# An antibody Fv against the β-sheet of a Flavobacteriales dsRNA-binding protein

The covered surface was mostly β-sheet, with valines exposed among charged side chains, plus a short connecting loop and the side of a helix. It belonged to a dsRNA-binding protein from Flavobacteriales, possibly one domain of it, and the binder was an antibody Fv.

Target: MTNPIVKLAETCQKIYRENIITRVVKKEGLDHCPTITVEIELPDGRVFKASAENQKAAKQKAAKKALEKLR

Starting design: VH: QVQLVQSGAEVKKPGASVKLSCKASGFTPDDYSISWVRQAPGQGLEWMGEIVIGTGTTNYAQKFQGRVTITADTSTSTAYMELSSLRSEDTAVYYCARLEELRVKEDTGFLARVFASWGQGTLVTVSS VL: DIQMTQSPSSLSASVGDKVTITCHASQGKSLSLAWYQQKPGKAPKPLIYAASSLLSGVPSRFSGGGSGADYTLTISSLQPEDFATYYCQQNRIRSSTFGQGTKVEIK

A model of the two together, with the target as the first chain:
Amino acid sequence: MTNPIVKLAETCQKIYRENIITRVVKKEGLDHCPTITVEIELPDGRVFKASAENQKAAKQKAAKKALEKLR
Amino acid sequence: QVQLVQSGAEVKKPGASVKLSCKASGFTPDDYSISWVRQAPGQGLEWMGEIVIGTGTTNYAQKFQGRVTITADTSTSTAYMELSSLRSEDTAVYYCARLEELRVKEDTGFLARVFASWGQGTLVTVSS
Amino acid sequence: DIQMTQSPSSLSASVGDKVTITCHASQGKSLSLAWYQQKPGKAPKPLIYAASSLLSGVPSRFSGGGSGADYTLTISSLQPEDFATYYCQQNRIRSSTFGQGTKVEIK
Repeated sequence: MTNPIVKLAETCQKIYRENIITRVVKKEGLDHCPTITVEIELPDGRVFKASAENQKAAKQKAAKKALEKLR
Repeated sequence: QVQLVQSGAEVKKPGASVKLSCKASGFTPDDYSISWVRQAPGQGLEWMGEIVIGTGTTNYAQKFQGRVTITADTSTSTAYMELSSLRSEDTAVYYCARLEELRVKEDTGFLARVFASWGQGTLVTVSS
Repeated sequence: DIQMTQSPSSLSASVGDKVTITCHASQGKSLSLAWYQQKPGKAPKPLIYAASSLLSGVPSRFSGGGSGADYTLTISSLQPEDFATYYCQQNRIRSSTFGQGTKVEIK
């Protein structure tokens, strides 16, 4: 199974010839049990958000949402 | 509903600095960003930079990198923009604007960005 | 970086006219494209996001369209309150770029 972030980046490079952009937009909860919110921006400006216990997991969730909307 | 109220007009000499404020009132969710946009007399809109409230992260337009500093005080719901080494070309109305990420009506899977709320603007005049 | 070129820079029109303003994005597709209305001495007001979606409270005579590098704002029947300057804008995480503006004046 391919990493969703890698698959999204490859898909966007094929469609748009440009990279995705990611960032953390919120960190909340306890220091040892945080909720991290990440967003991914596609080259066409569409934004996908997700939250998880760490940045990597949040990015993967957001990337899966983006892949579902790519044709 | 968010209202953005900015500090009053400023007159500065070349070489000085100015620090403007932008107070958000009403509902203030932690995940919004505040941008600063300026408009010189008779000219268009020019984005200067942003601060992401939930993380304190800033991004600046390359043109202003090194001269602009954007900060926020979450306890007072106030963003600030400081511009240093002022020149006559910096004479402008300076707006703060709140970025919103809105769902597209036909597709609930992605968000699109727009500056939904704007402050009233602050005139900064730089002259000898 | 993306440059946004609007055309025309100004136009004169009468109440009731159909007005079309175009915006060209130098580097292609921008589904994050927004349109703003600005009256003298006032902050810009958002009209359209995502190229074609109207913000709440914006009259239905405003519409947005386009794809790829070219976008339009259309006012189907110009009203007296629509005489203003209109800006297109591309929103990106690292940057935001406005067009030069289009002034719509009374004929």

Numbering ran sequentially along each chain, without an antibody numbering scheme. All structures and binding changes were predicted by computation, and none was confirmed by measurement. Each trial mutated the incumbent, the best design up to that point, and was compared with it.

## The target's V47 strand and the loop before it

Trial 1 combined heavy L111M and light I93V. The variant's predicted affinity sank below the incumbent's. Heavy L111, in CDR-H3, had hydrogen-bonded backbone to backbone with target V47 and packed against V47 and K49. Light I93, in CDR-L3, had rested on target I21, R23 and E41. No reliable pose emerged, so the effects of a more flexible side chain at one site and a shorter one at the other could not be traced.

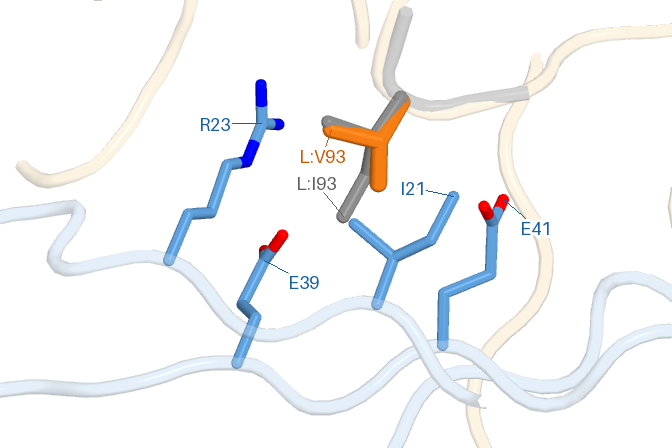
Light I93V beside target I21, R23, E39 and E41, with the old side chain gray, the new one orange and target residues blue. Dashes in these pictures mark polar contacts in a single prediction; the text goes by what most predictions agree on, which may be fewer bonds.

Trial 2 introduced light L31Y into CDR-L1, and predicted affinity improved greatly. Tyrosine kept leucine's backbone hydrogen bond with target D44 and its packing on D44 and R46, and also covered G45. A flat ring plausibly suited a surface that glycine left open. Nearby contacts rearranged too: light K29 gained a salt bridge with target E18, while light S32 came off G45. The variant became the incumbent.

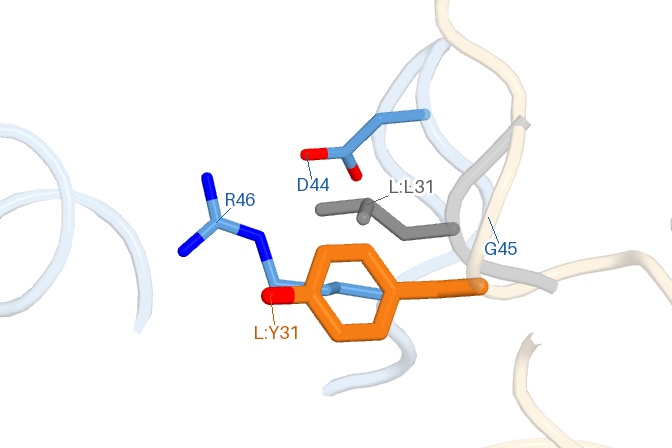
Light L31Y with target D44, G45 and R46.

Trial 3 made heavy L111I, and its predicted effect was to reduce binding sharply. Isoleucine kept the backbone bond to target V47 and packed on both V47 and K49, although light R92 lost a salt bridge with target E41. Branching next to the backbone may have fitted poorly, but the local contacts did not explain so large a drop.

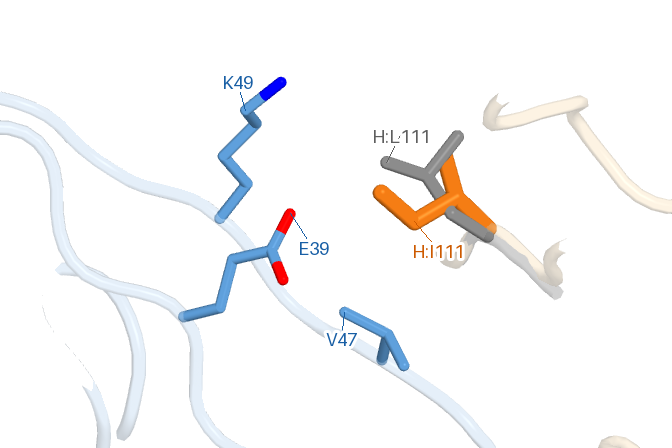
Heavy L111I with target E39, V47 and K49.

## Heavy-chain loops across the sheet and helix

Trial 4 logged heavy T55V and heavy T57D, both in CDR-H2. Predicted affinity for the target: improved. Valine packed on target V24, V25 and K26 just as threonine had, and heavy position 57 made no lasting contact before or after. Trading a hydroxyl for a methyl may have suited the valine patch, but neither mutation was tested alone. Both were carried forward.

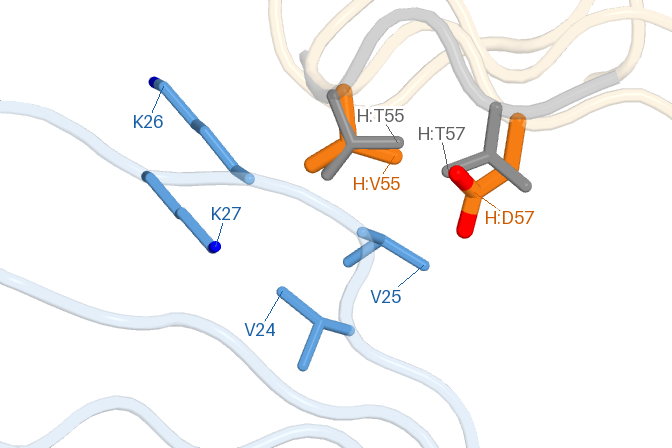
Heavy T55V and T57D with target V24, V25, K26 and K27.

Trial 5 shortened a CDR-H3 acid with heavy E101D. Modelled affinity fell below the incumbent's. Aspartate retained both the salt bridge with target K49 and the unfavorable proximity to target E39, while heavy V55 lost its packing on target V25. The longer glutamate perhaps reached the lysine more comfortably, though the unchanged charge pairings left the cause uncertain.

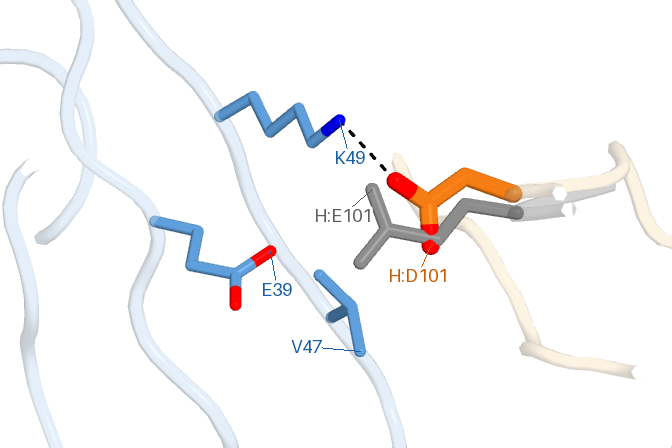
Heavy E101D with target E39, V47 and K49.

In trial 6, heavy G109R gave a severely compromised predicted affinity. This CDR-H3 glycine had only grazed target F48 and K69. Arginine pressed against K69 on the helix, setting one positive charge beside another. Repulsion was a likely contributor, as was the loss of glycine's small size and backbone freedom.

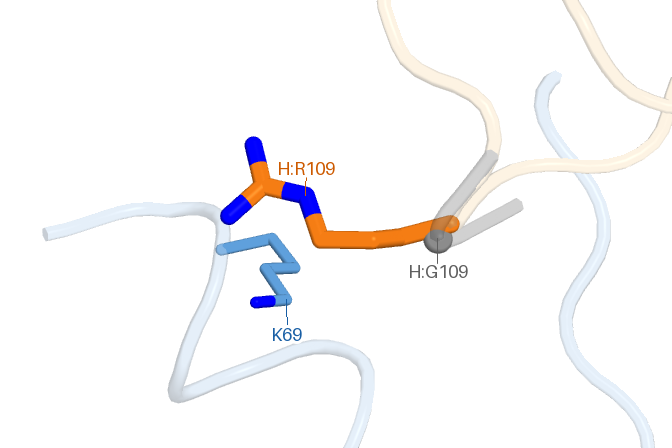
Heavy G109R with target K69.

## Both sides of target R46

Trial 7 tested light Y31K, which was predicted to reduce binding greatly. Lysine preserved the backbone bond with target D44 and the packing on D44 and R46, but uncovered G45 and made no salt bridge with D44. Light K29 also lost its links to target E18 and P43. A flexible, charged chain seemed a poor substitute for the ring's broad face.

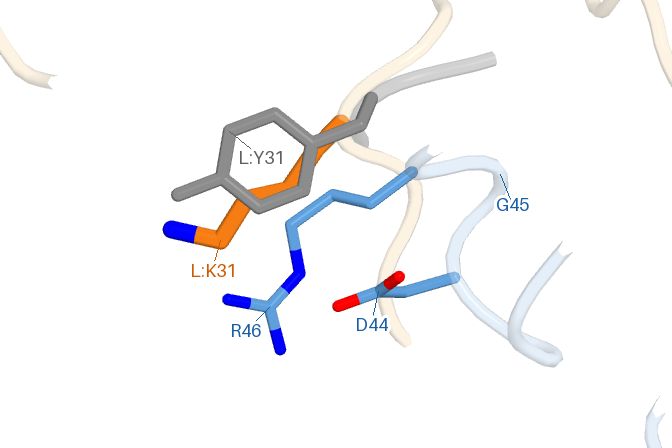
Light Y31K with target D44, G45 and R46.

Trial 8 logged heavy G54S in CDR-H2 and heavy F110W in CDR-H3. Computed affinity: much worsened. Glycine had only skimmed target V25 and K27, whereas serine packed on K26, and neighboring heavy V55 lost target V24. Tryptophan lay on target R46 and F48 as phenylalanine had, reaching no new partner. Either enlargement could have disturbed the fit.

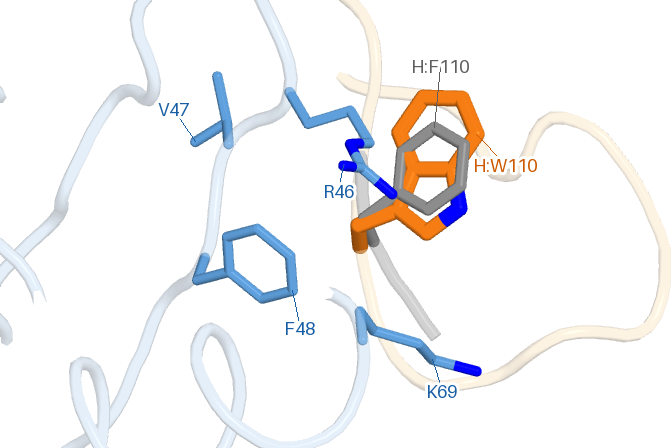
Heavy F110W with target R46, V47, F48 and K69.

Trial 9 paired heavy F110R with light S32Y, and the variant's predicted affinity sank far below the incumbent's. Heavy F110 had packed on target R46 and F48, while light S32, in CDR-L1, had scarcely met target D44 and G45. The variant could not be placed with confidence. Putting arginine near target R46 and crowding the loop with a second tyrosine were both plausible liabilities.

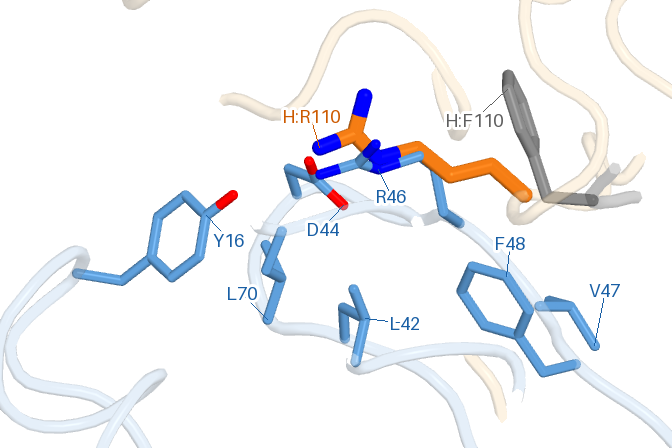
Heavy F110R laid onto the earlier design's pose, with target residues including R46, V47 and F48.

In trial 10, light Y31D left predicted affinity badly compromised. The backbone bond with target D44 survived, but packing on G45 and R46 disappeared, and the new carboxylate sat close to that of D44. With both lysine and aspartate faring poorly, the position appeared to favor a large, uncharged surface. The backbone bond, common to every residue tried there, could not account for their differences.

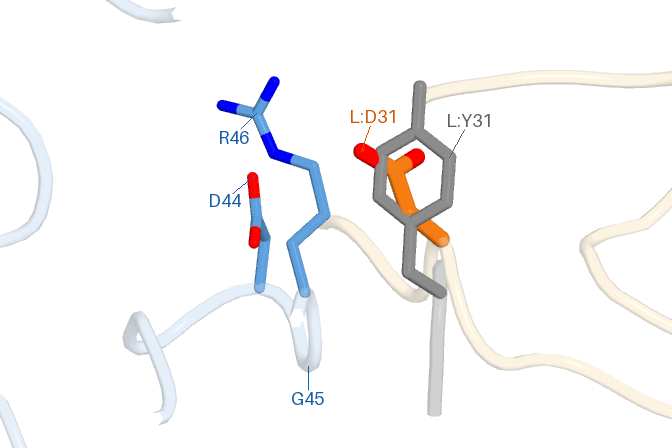
Light Y31D with target D44, G45 and R46.

## Around target K49 and the valine patch

Trial 11 made heavy D31I in CDR-H1, and the predicted effect was a large reduction in binding. Aspartate had formed a salt bridge with target K49; isoleucine packed on target V25 instead, and the pose shifted. Heavy E50 lost its salt bridge with target R23, and heavy V52 and V55 lost packing on the target's valines. The acid may have helped to orient the heavy chain.

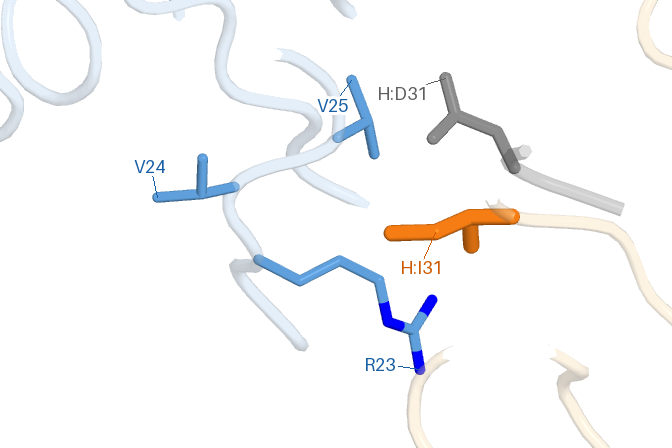
Heavy D31I, the old binder laid onto the new pose, with target R23, V24 and V25.

Trial 12 logged heavy L111E and light I93H. Predicted affinity: substantially worsened. Glutamate retained the backbone bond to target V47 but gave up packing on V47 and K49, without forming a salt bridge to that lysine. Histidine touched only target I21, where isoleucine had also covered R23, E39 and E41 and made a backbone hydrogen bond to E41. Both polar replacements thinned the interface, and their shares of the loss were unknown.

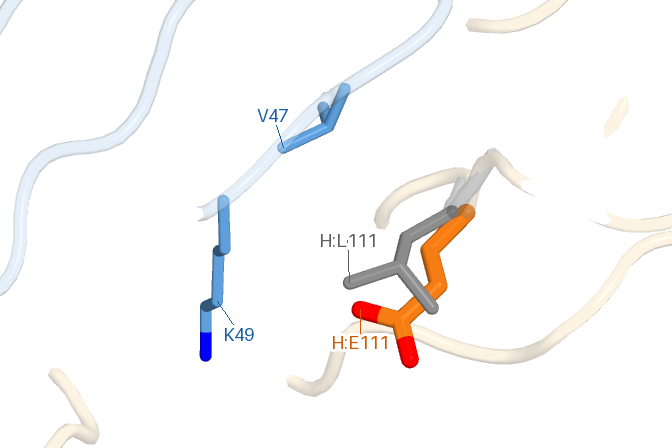
Heavy L111E with target V47 and K49.

Trial 13 combined heavy V55P with light G28S, and expected affinity dropped below the incumbent's. Proline held target V25 but released V24 and K26, and heavy V52 came off V25. In CDR-L1, serine touched target Y16, where glycine had only brushed P43 and D44. Proline's constrained backbone may have reshaped CDR-H2, although the serine could also have contributed.

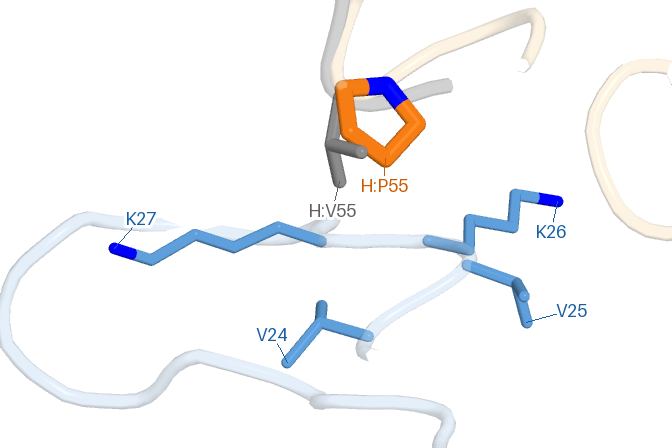
Heavy V55P with target V24, V25, K26 and K27.

In trial 14, heavy L111S compromised predicted affinity. Serine kept the backbone bond with target V47 but no longer packed on V47 or K49, suggesting that leucine's side chain contributed in its own right. Yet isoleucine had suffered a larger drop in trial 3, so the preference probably involved leucine's particular shape as well as its hydrophobicity.

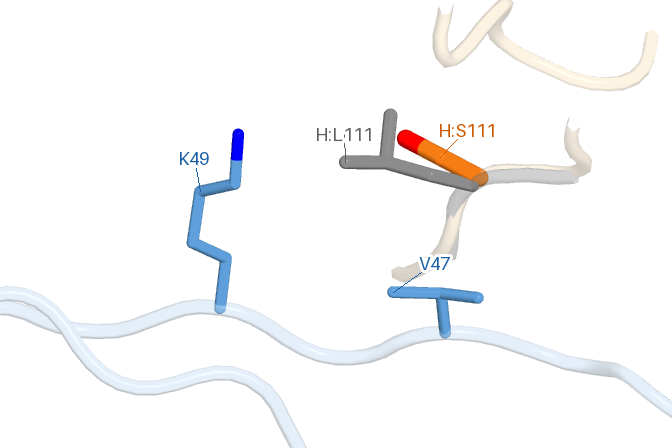
Heavy L111S with target V47 and K49.

Trial 15 joined heavy G109L and heavy L111N, which together were predicted to reduce binding steeply. The new leucine packed on target E68 and K69, but asparagine hardly reached target V47 and lost the backbone bond. Light K29 and Y31 shed contacts as well. Added contact with the helix apparently did not compensate for a looser hold on the strand, though the two mutations' effects could not be separated.

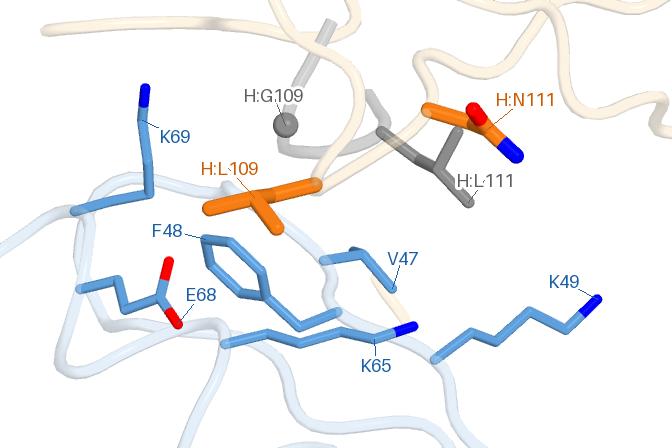
Heavy G109L and L111N with target V47, F48, K49, K65, E68 and K69.

## From the light-chain rim to CDR-H3

Trial 16 logged light R94F in CDR-L3. Predicted affinity: roughly maintained. Arginine's hydrogen bond to the backbone of target T22 gave way to ring packing on target I21 and R23. The polar and nonpolar contacts seemed to be of similar worth, and the incumbent kept its arginine.

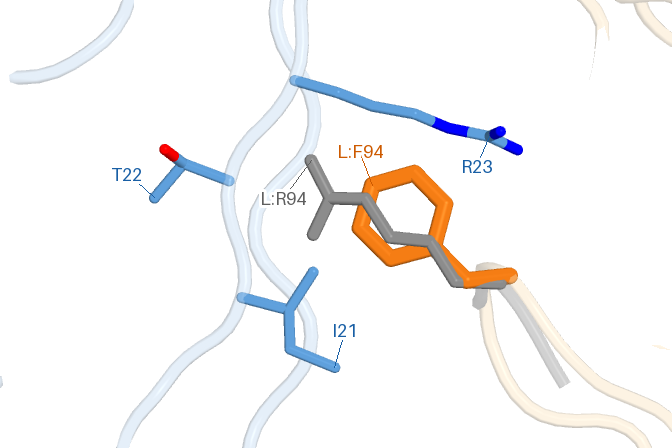
Light R94F with target I21, T22 and R23.

Trial 17 combined heavy V104T with light K29S, and the variant's predicted affinity rose above the incumbent's. Heavy position 104, in CDR-H3, had no persistent target contact with either residue. In CDR-L1, lysine had bridged to target E18 and hydrogen-bonded to the backbone of P43. Serine gave up the salt bridge but bonded to the backbone of P43, D44 and G45 and packed on D44, while light Q27 settled against E18. A small hydroxyl plausibly fitted this turn more closely, although a contribution from the threonine could not be excluded. Both mutations were kept.

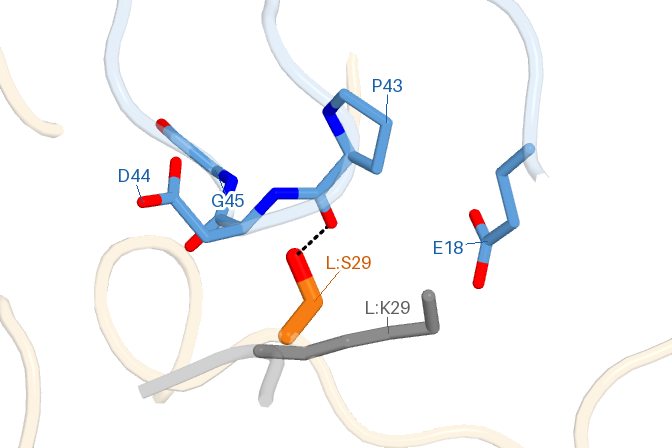
Light K29S with target E18, P43, D44 and G45.

In trial 18, heavy F110P and light S29I together severely compromised predicted affinity. They removed the ring that had lain on target R46 and F48 and the hydroxyl that had faced the target's P43–G45 turn. No dependable pose was obtained, so it remained unclear which loss mattered more.

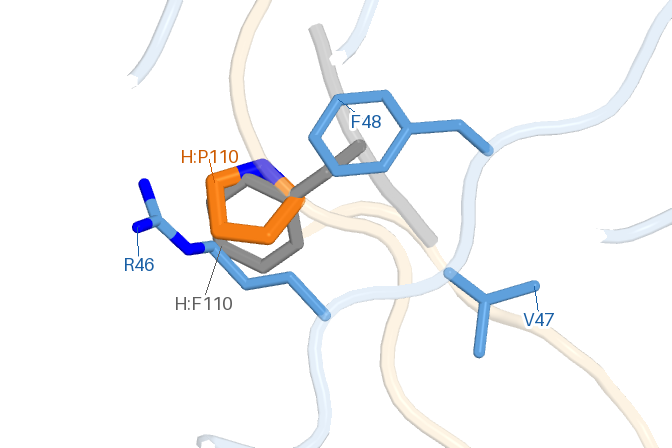
Heavy F110P laid onto the earlier design's pose, with target R46, V47 and F48.

## The resulting design and the target's preferences

The best design came from trial 17 and carried heavy T55V, T57D and V104T with light K29S and L31Y. Its interface was modelled with confidence, and its predicted binding was far better than that of the start.

Final design: VH: QVQLVQSGAEVKKPGASVKLSCKASGFTPDDYSISWVRQAPGQGLEWMGEIVIGVGDTNYAQKFQGRVTITADTSTSTAYMELSSLRSEDTAVYYCARLEELRTKEDTGFLARVFASWGQGTLVTVSS VL: DIQMTQSPSSLSASVGDKVTITCHASQGSSYSLAWYQQKPGKAPKPLIYAASSLLSGVPSRFSGGGSGADYTLTISSLQPEDFATYYCQQNRIRSSTFGQGTKVEIK

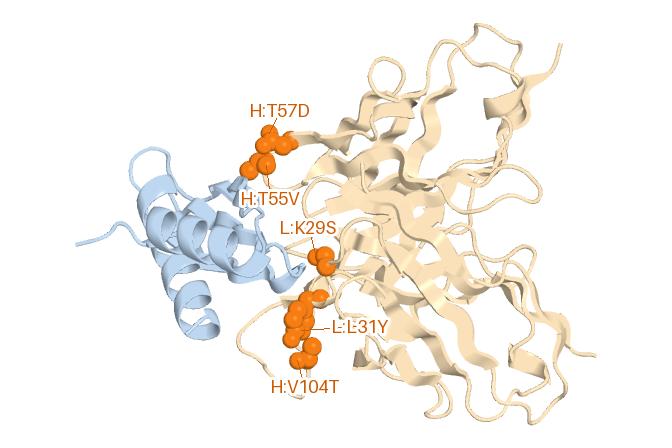
The whole final complex, with the target pale blue, the binder pale orange and side chains that differ from the start as orange spheres.

The predictions favored a close fit around the target's P43–R46 turn. Tyrosine at light 31, covering target D44, G45 and R46, gave the clearest gain from a single mutation. Serine at light 29 supplied hydrogen bonds to the turn's backbone, though it was only tested alongside another change.

On the sheet, they favored leucine specifically at heavy 111, paired with the backbone of target V47. Phenylalanine at heavy 110 over target R46 and F48, isoleucine at light 93 over target I21, R23 and E41, and valine at heavy 55 over target V24–K26 completed the packing, each supported only by paired mutations. Light 94 accepted either arginine or phenylalanine.

The target's basic residues were met by acids: heavy E50 at R23, heavy D107 at K69, and heavy E101 at K49, where glutamate was preferred to aspartate. Heavy D31 was also favored over isoleucine, although its salt bridge was absent from the final model.

The predictions argued against either charge at light 31, against replacing the glycine at heavy 109, particularly with a cation beside target K69, and against even a conservative substitution at heavy 111.